# Fitting a minibinder to a bacterial anti-sigma factor antagonist

The site on this bacterial anti-sigma factor antagonist posed a problem of mixed chemistry. Leucines, valines and phenylalanines lay beside serines and charged side chains, so a binder had to cover greasy surface without stranding polar groups away from water. The starting point was a 68-residue minibinder. All structures and outcomes here were computed, with no affinity measurements behind them.

Target sequence: MRNSLKGVRMEVIEKKQDGICILTLSGRLDANSSEEFREKILQIIEDGAKKVILDCENLNYISSAGLRVVLEATKEIKRHEGKIMLCALQDYIKEVFEVAKFDAFLPIGGSVEGALKEF

Starting binder: GEEDEELFEEMIKDRVKKMLKLFKKYGLPKISEEQLEKILRELLKDAKNEEERFLAFAKAMDIAMKKQ

Modelled complex:
């Protein structure tokens, strides 16, 4: 399979700013992309990242499989005395989090800039 | 006891109402209140803590989206 459709379903761009690892998520974090994302974020934590921002401005969808990965990463980084913060959630996803009360488990910020100041 | 079951039923009804409101707002699949309630009740039976309840709600949304 050529994978051009899957290649645009989920993209993760990593950069570092002020000792913080910023992961920009673009597209859909669903059953098809979750394992690849899981491998990437757990490796970043294993490599010693303690301050991670998930920039969700371009994240258009997240399934239960994607949410499970985010929760797993939150637990893993906490075991290493670190923190993950989700920022710039689109309205639909933010409302899903409200219904499910996900913000009780994970710091949710409004913007990347604001999150950078909170670390 | 009966009080624990009453609180559980109130939680289910509250979450179903909120999920249906969200589905309507975003033009998401039409699922009956009864169908969604049954799905959520089944998934919550195995949830042992708030984290598992969160994942159960997320799974219920996945299932509802597939039913159209």
């Amino acid at each position: 399979m050529r994978n051009s459709l899957k290649g645009v379903r989920m993209e993760v761009i990593e950069k570092k700013q002020d000792g913080i690892c910023i992961l920009t998520l673009s597209g859909r974090l669903d059953a098809n992309s979750s394992e690849e994302f899981r491998e990437k974020i757990l490796q970043i934590i294993e490599d010693g990242a303690k301050k991670v921002i998930l920039d969700c401005e371009n994240l258009n969808y997240i399934s239960s499989a994607g949410l499970r990965v985010v929760l797993e990463a939150t637990k893993e980084i906490k075991r290493h005395e670190g923190k993950i913060m989700l920022c710039a959630l689109q309205d639909y996803i933010k409302e899903v989090f409200e219904v499910a009360k996900f913000d009780a488990f994970l710091p949710i910020g409004g913007s990347v800039e604001g999150a950078l100041k909170e670390f | 006891g009966e009080e624990d079951e009453e609180l559980f039923e109130e939680m289910i009804k509250d979450r179903v109402k909120k999920m249906l409101k969200l589905f309507k707002k975003y033009g998401l699949p039409k699922i009956s209140e009864e169908q969604l309630e049954k799905i959520l009740r089944e998934l919550l039976k195995d949830a042992k803590n708030e984290e598992e309840r969160f994942l159960a709600f997320a799974k219920a949304m996945d299932i509802a989206m597939k039913k159209q």

In the starting model, binder helix 1 lay along the target from D91 to K101, while helix 3 reached from the target's K75 and F105 to its S63 and S64. Each step mutated the best design so far, called the incumbent, and was judged against it.

## The helix 1 flank and the two ends of helix 3

The first step, K18D, was predicted to perform on par with the incumbent. The binder's lysine had rested against the target's V99, and aspartate did the same. Reversing the charge made little difference, which suggested that charge mattered little here. The starting design stayed.

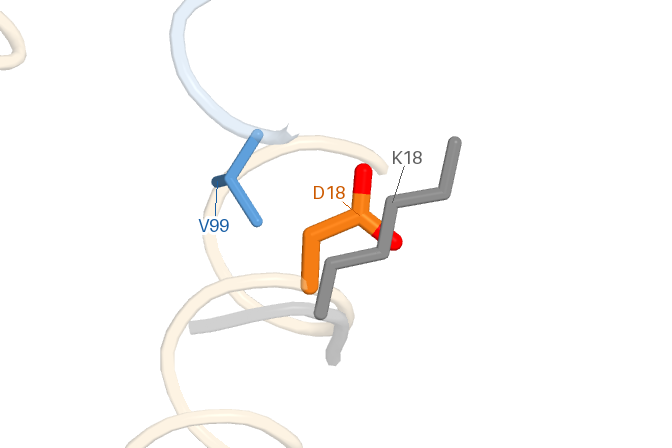
K18D is shown beside the target's V99, with the old side chain in gray, the new one in orange and the target residue in blue. Only one of the repeated predictions is pictured each time, with dashes for its possible hydrogen bonds; the description keeps to bonds found in a majority of the models.

Modelled in complex with the target, the L28K variant seemed no different as a binder. This loop leucine had leaned on the target's Y92, whereas lysine found no lasting partner. That hydrophobic contact was apparently dispensable, but the mutation offered no reason to keep it.

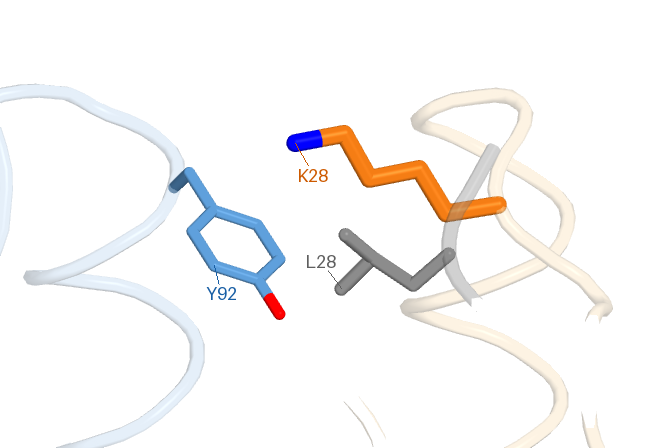
L28K is shown with the target's Y92.

With D62H, the incumbent was predicted to remain by far the better binder. The binder's aspartate had nestled against the target's S63 and S64, hydrogen bonding to both the backbone and side chain of S64. A compact carboxylate suits such neighbouring donors. Histidine could not be placed reliably, so loss of that fit was a plausible explanation only.

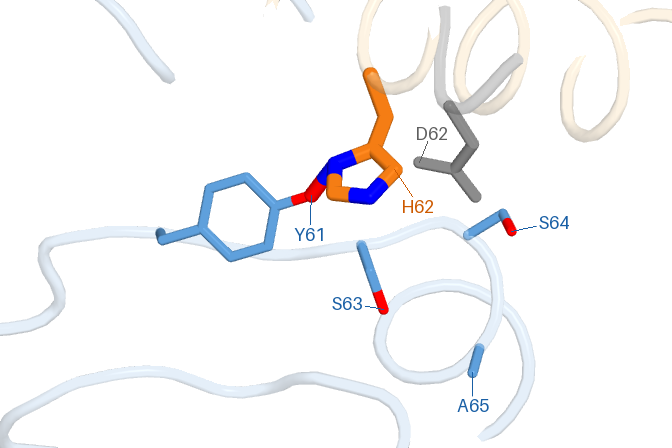
D62H is shown with the target's Y61, S63, S64 and A65.

K18A was flagged as possibly neutral for predicted affinity. Even alanine reached the target's V99, although the binder's L22 lost touch with the target's Y92. The long lysine side chain seemed to contribute little, and the incumbent was unchanged.

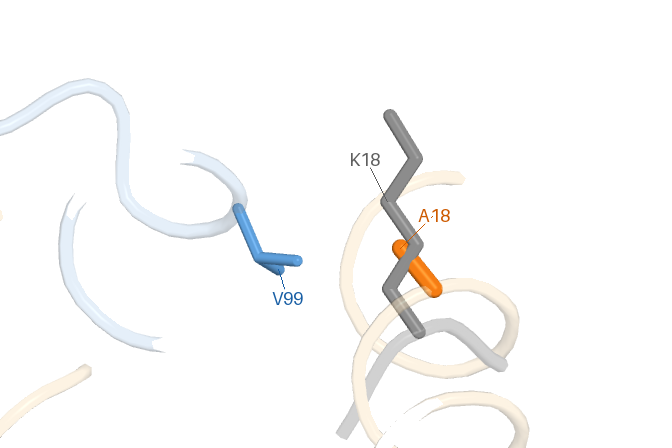
K18A is shown next to the target's V99.

The K18L variant's affinity was estimated to be close to the incumbent's. Leucine also lay against the target's V99, while the binder's E51 parted from the target's F105. Basic, acidic, small and greasy residues had now all served about equally at position 18, and lysine remained.

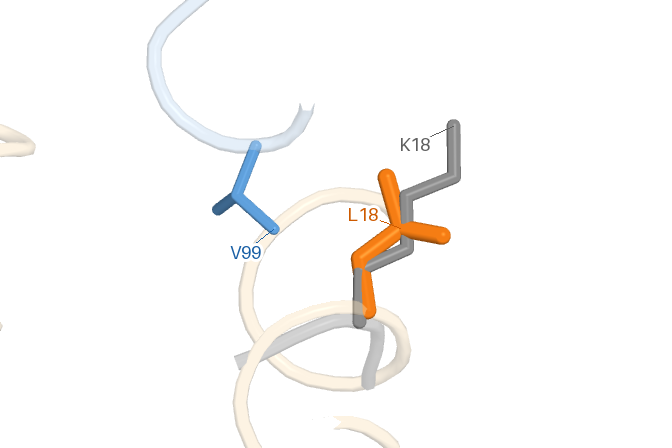
K18L is shown alongside the target's V99.

Under K25Q+E51Y, recognition of the target was expected to deteriorate. The binder's K25 had formed a salt bridge with the target's E95, which glutamine only grazed. Tyrosine at 51 touched the target's L71 and K75 but gave up glutamate's salt bridge to K75 and its contact with F105. Lost charge pairing was a likely cost, though neither mutation was tested alone. Both were dropped.

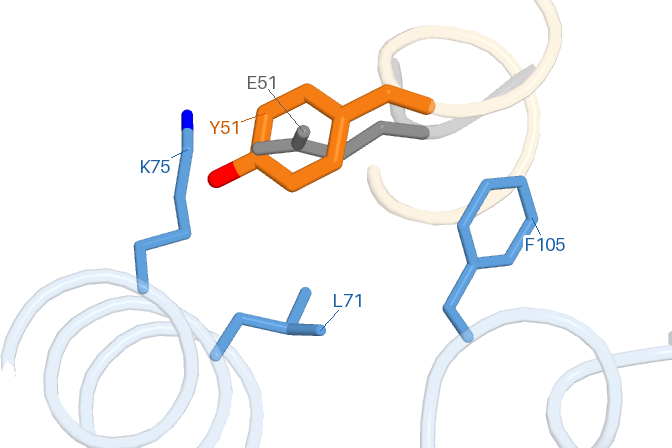
E51Y is shown with the target's L71, K75 and F105.

The L28Y+D62A variant performed worse than the incumbent in the prediction. Tyrosine preserved the loop's contact with the target's Y92, but alanine merely brushed the target's S64, without aspartate's hydrogen bonds. The binder's F54 also traded the target's L67 for K101. The missing hydrogen bonds were the natural suspect, although this pair could not establish that.

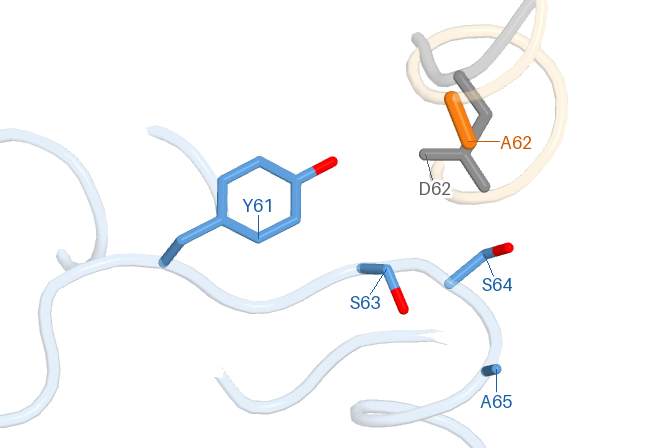
D62A is shown among the target's Y61, S63, S64 and A65.

## The target's K101 loop and the helix before it

Once modelled on the target, F54R appeared to give a stronger binder, and it became the incumbent. Phenylalanine had sat against the target's L67, A100 and F102. Arginine kept F102, lay along K101 and hydrogen bonded to the K101 backbone. Elsewhere, the binder's Y26 gained a hydrogen bond to the target's Y92 backbone, while its L28 left Y92.

Placing arginine beside lysine might look unfavorable, but its hydrocarbon stem can cover nonpolar surface while its tip donates to a backbone carbonyl. That combination probably suited this boundary between a hydrophobic patch and a loop.

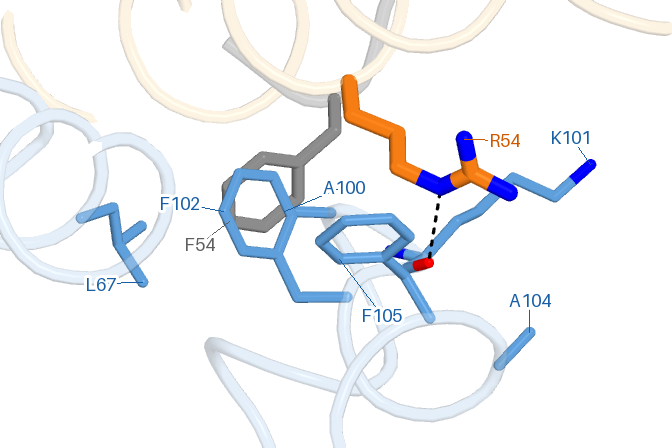
F54R is shown with the target's L67, A100, K101, F102, A104 and F105.

L22H left the incumbent, now carrying R54, as the better predicted binder. Leucine had touched the target's E95 and V96. Histidine met Y92 and hydrogen bonded to E95 but lost V96, and the binder's K18 and K25 also shed packing contacts. The new hydrogen bond apparently did not repay the disturbed nonpolar fit.

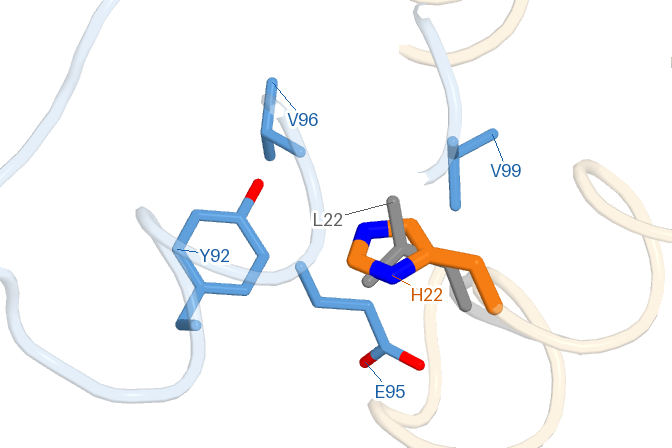
L22H is shown against the target's Y92, E95, V96 and V99.

R15Y drew a flag for a possible loss of predicted affinity and was not kept. In the incumbent, the binder's R15 hydrogen bonded to the target's V99 backbone and rested on K101. Tyrosine held no stable contact, and the binder's Y26 lost its backbone hydrogen bond too. A rigid ring seemed a poor substitute for arginine's flexible reach.

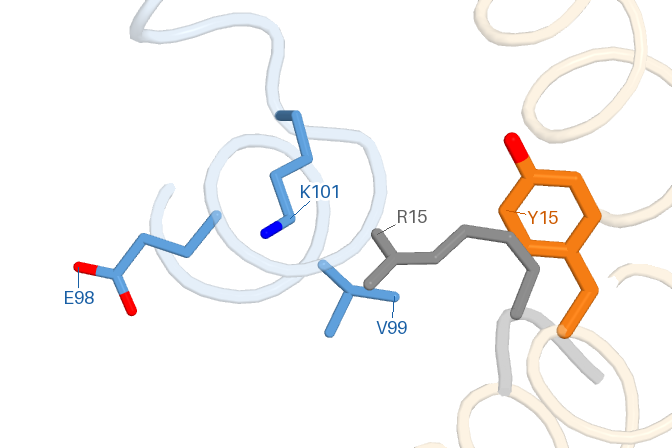
R15Y is shown near the target's E98, V99 and K101.

## The target's serine pair and central hydrophobic surface

The affinity of the D62Q variant was estimated to be far lower than the incumbent's. Glutamine retained a hydrogen bond to the target's S64 backbone and added one to Y61, but lost the bond to the S64 side chain. The binder's A58 also came away from S64. Together with the histidine and alanine variants, this pointed to a need for aspartate's short reach, its charge, or both.

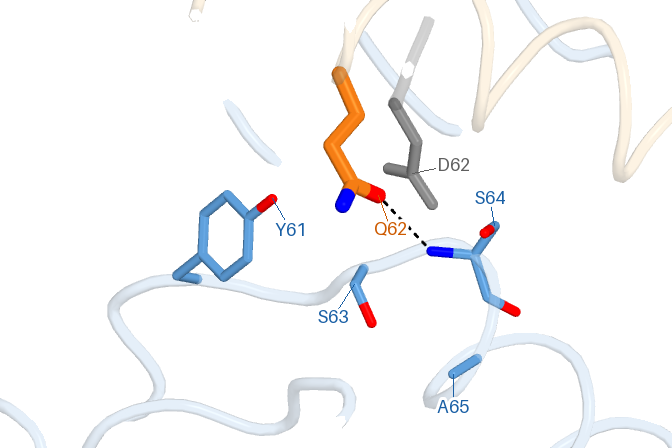
D62Q is shown beside the target's Y61, S63, S64 and A65.

With L22I, recognition was predicted to worsen. Isoleucine touched the target's Y92, E95 and V99 but, like histidine, missed V96. The binder's M61 also lost the target's V99, and its R15 came close to the like charge of the target's K101. Isoleucine branches nearer the backbone than leucine, so shape probably mattered here as well as hydrophobicity. Leucine stayed.

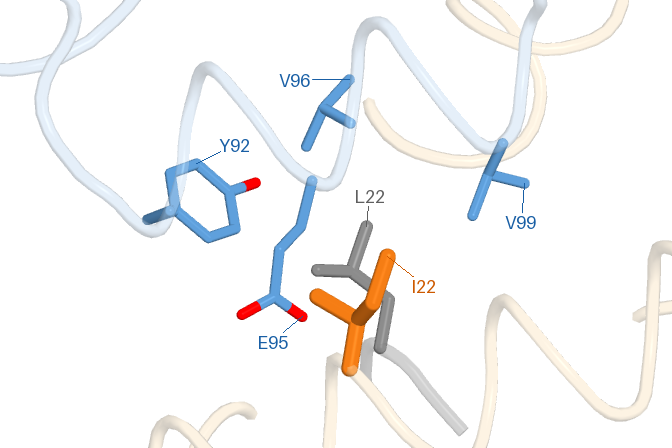
L22I is shown with the target's Y92, E95, V96 and V99.

Against the target, M61W was computed to perform far worse than the incumbent. Methionine had covered the target's V99 and A100, whereas tryptophan lay on Y92 and V96. On binder helix 1, M19, K25 and Y26 each lost an interaction. The bulky indole may have kept that neighbouring helix from seating comfortably.

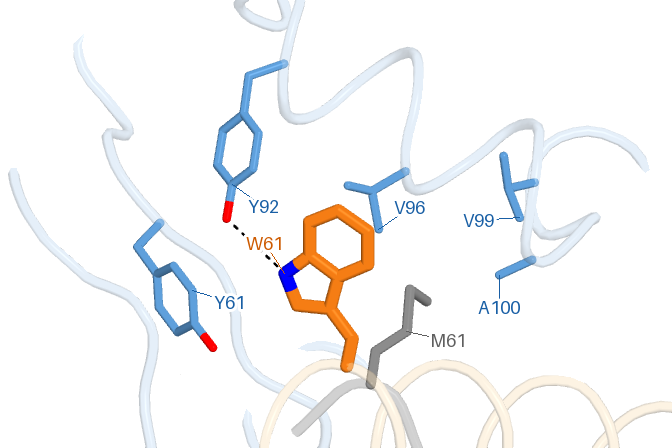
M61W is shown among the target's Y61, Y92, V96, V99 and A100.

In its modelled complex, R15E+R54L seemed a much weaker binder and was discarded. Glutamate scarcely reached the target's V99, while leucine settled against the target's A100, F102 and F105. The arginines' hydrogen bonds to the V99 and K101 backbone were gone. Greasy contact apparently could not replace them, though the cost could not be divided between the mutations.

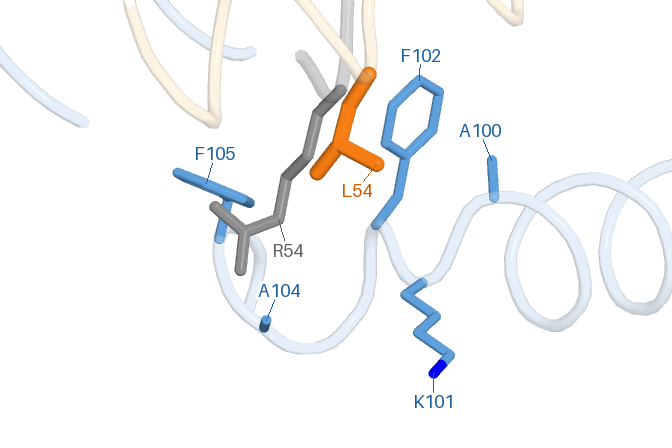
R54L is shown with the target's A100, K101, F102, A104 and F105.

## Along helix 3 and out to the binder's N-terminus

With F57I+M65I, the incumbent was predicted to be outperformed, and both mutations were carried forward. The binder's F57 had contacted the target's A100 and K101, while I57 contacted V99 and A100. Binder position 65 only skimmed the target's Y61 and Y92, before and after. The binder's L55 also gained the target's L67. Helix 3 may have seated better, but the contacts gave no clear explanation, and neither mutation could be credited alone.

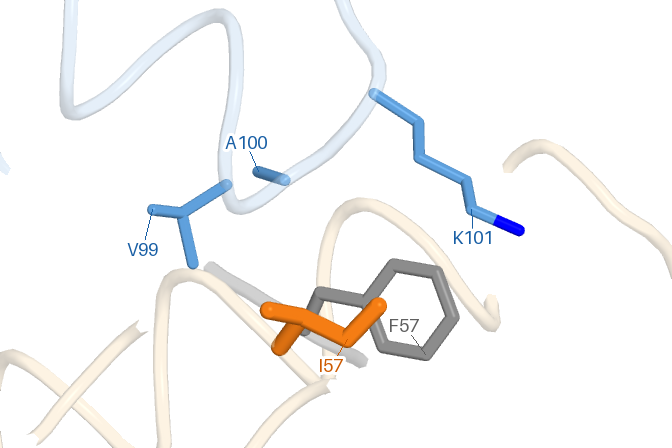
F57I is shown beside the target's V99, A100 and K101.

E2F was flagged as possibly having no effect on computed affinity. Neither glutamate nor phenylalanine engaged the target from this position near the binder's N-terminus, which probably explained why so large a chemical change went unnoticed. Glutamate was retained.

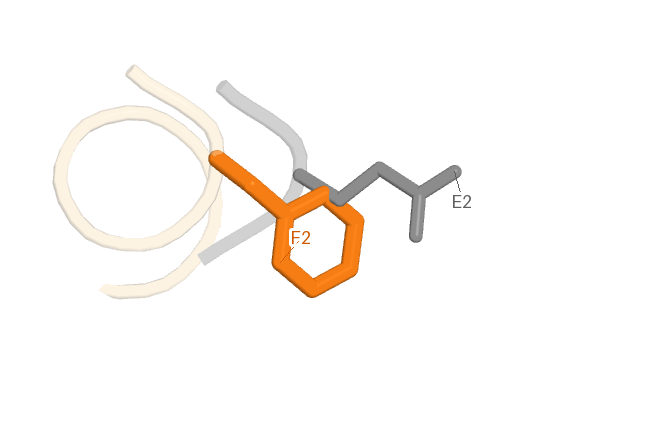
E2F is shown with no target residue close enough to be drawn.

For M61R, estimated affinity fell below the incumbent's. Methionine's contact with the target's V99 gave way to contact with V96 and hydrogen bonds to the target's Y92 and I62 backbone. Like tryptophan, arginine had abandoned V99, and partly burying a charge may have added a penalty. Methionine stayed.

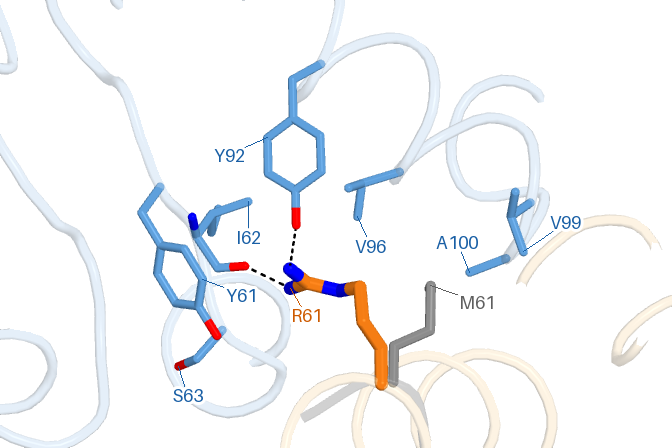
M61R is shown with the target's Y61, I62, S63, Y92, V96, V99 and A100.

With E51D, recognition of the target was expected to improve, and the variant became the incumbent. Aspartate kept both the contact with the target's L71 and the salt bridge to K75. Nearby, the binder's R54 gained the target's F105, while its L55 lost the target's L67 and F102. The shorter acid might have held the charge pair with less flexibility to give up, but the contacts did not settle this: R54 had also reached F105 in several losing variants.

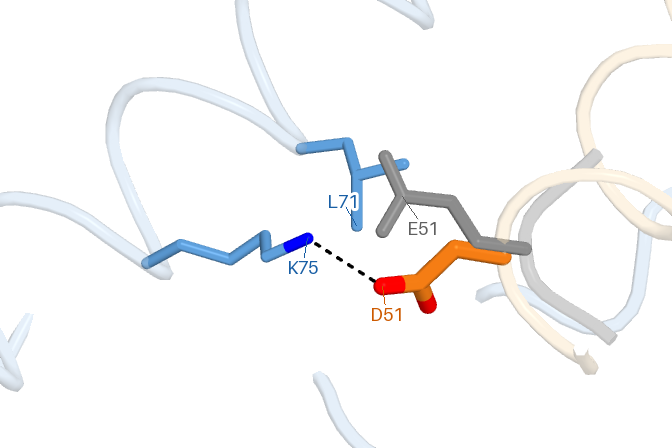
E51D is shown with the target's L71 and K75.

## The interface as a whole

The best design overall carried E51D+F54R+F57I+M65I and was predicted to bind far better than the starting design, with a confidently modelled interface.

Final binder: GEEDEELFEEMIKDRVKKMLKLFKKYGLPKISEEQLEKILRELLKDAKNEDERRLAIAKAMDIAIKKQ

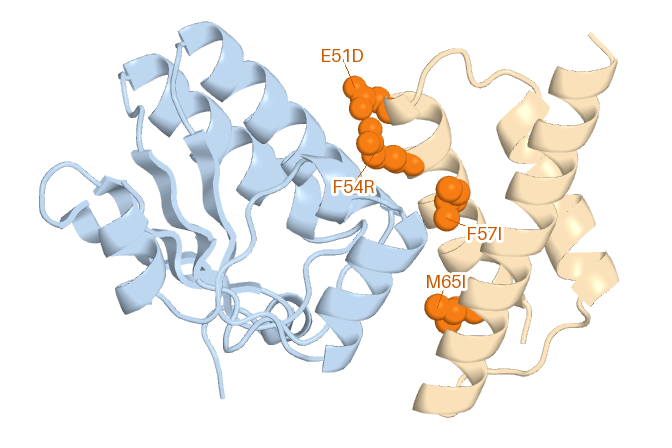
The whole final complex is shown with the target in pale blue, the binder in pale orange and the side chains that differ from the start as orange spheres.

The predictions favored a closely fitted nonpolar middle bordered by specific polar contacts. On the binder, that meant aspartate at 62 for the target's S64, and arginines at 15 and 54 for the backbone of the target's V99 and K101. They also favored an acid at 51, preferably aspartate, facing the target's K75. The binder's K25 and Y26 held the target's E95, although their individual contributions were never isolated.

In the middle, the predictions preferred leucine at binder position 22, reaching the target's V96, and flexible methionine at 61, on the target's V99. Isoleucines at 57 and 65 were favored as a pair. Binder positions 2, 18 and 28 tolerated the single mutations tried. The changes to avoid were replacing the binder's D62 or R15, removing the salt bridges at 25 and 51 together, reshaping position 22, and putting bulk or charge at 61. A new hydrogen bond was no guarantee of better predicted binding, since several came in variants that fared worse.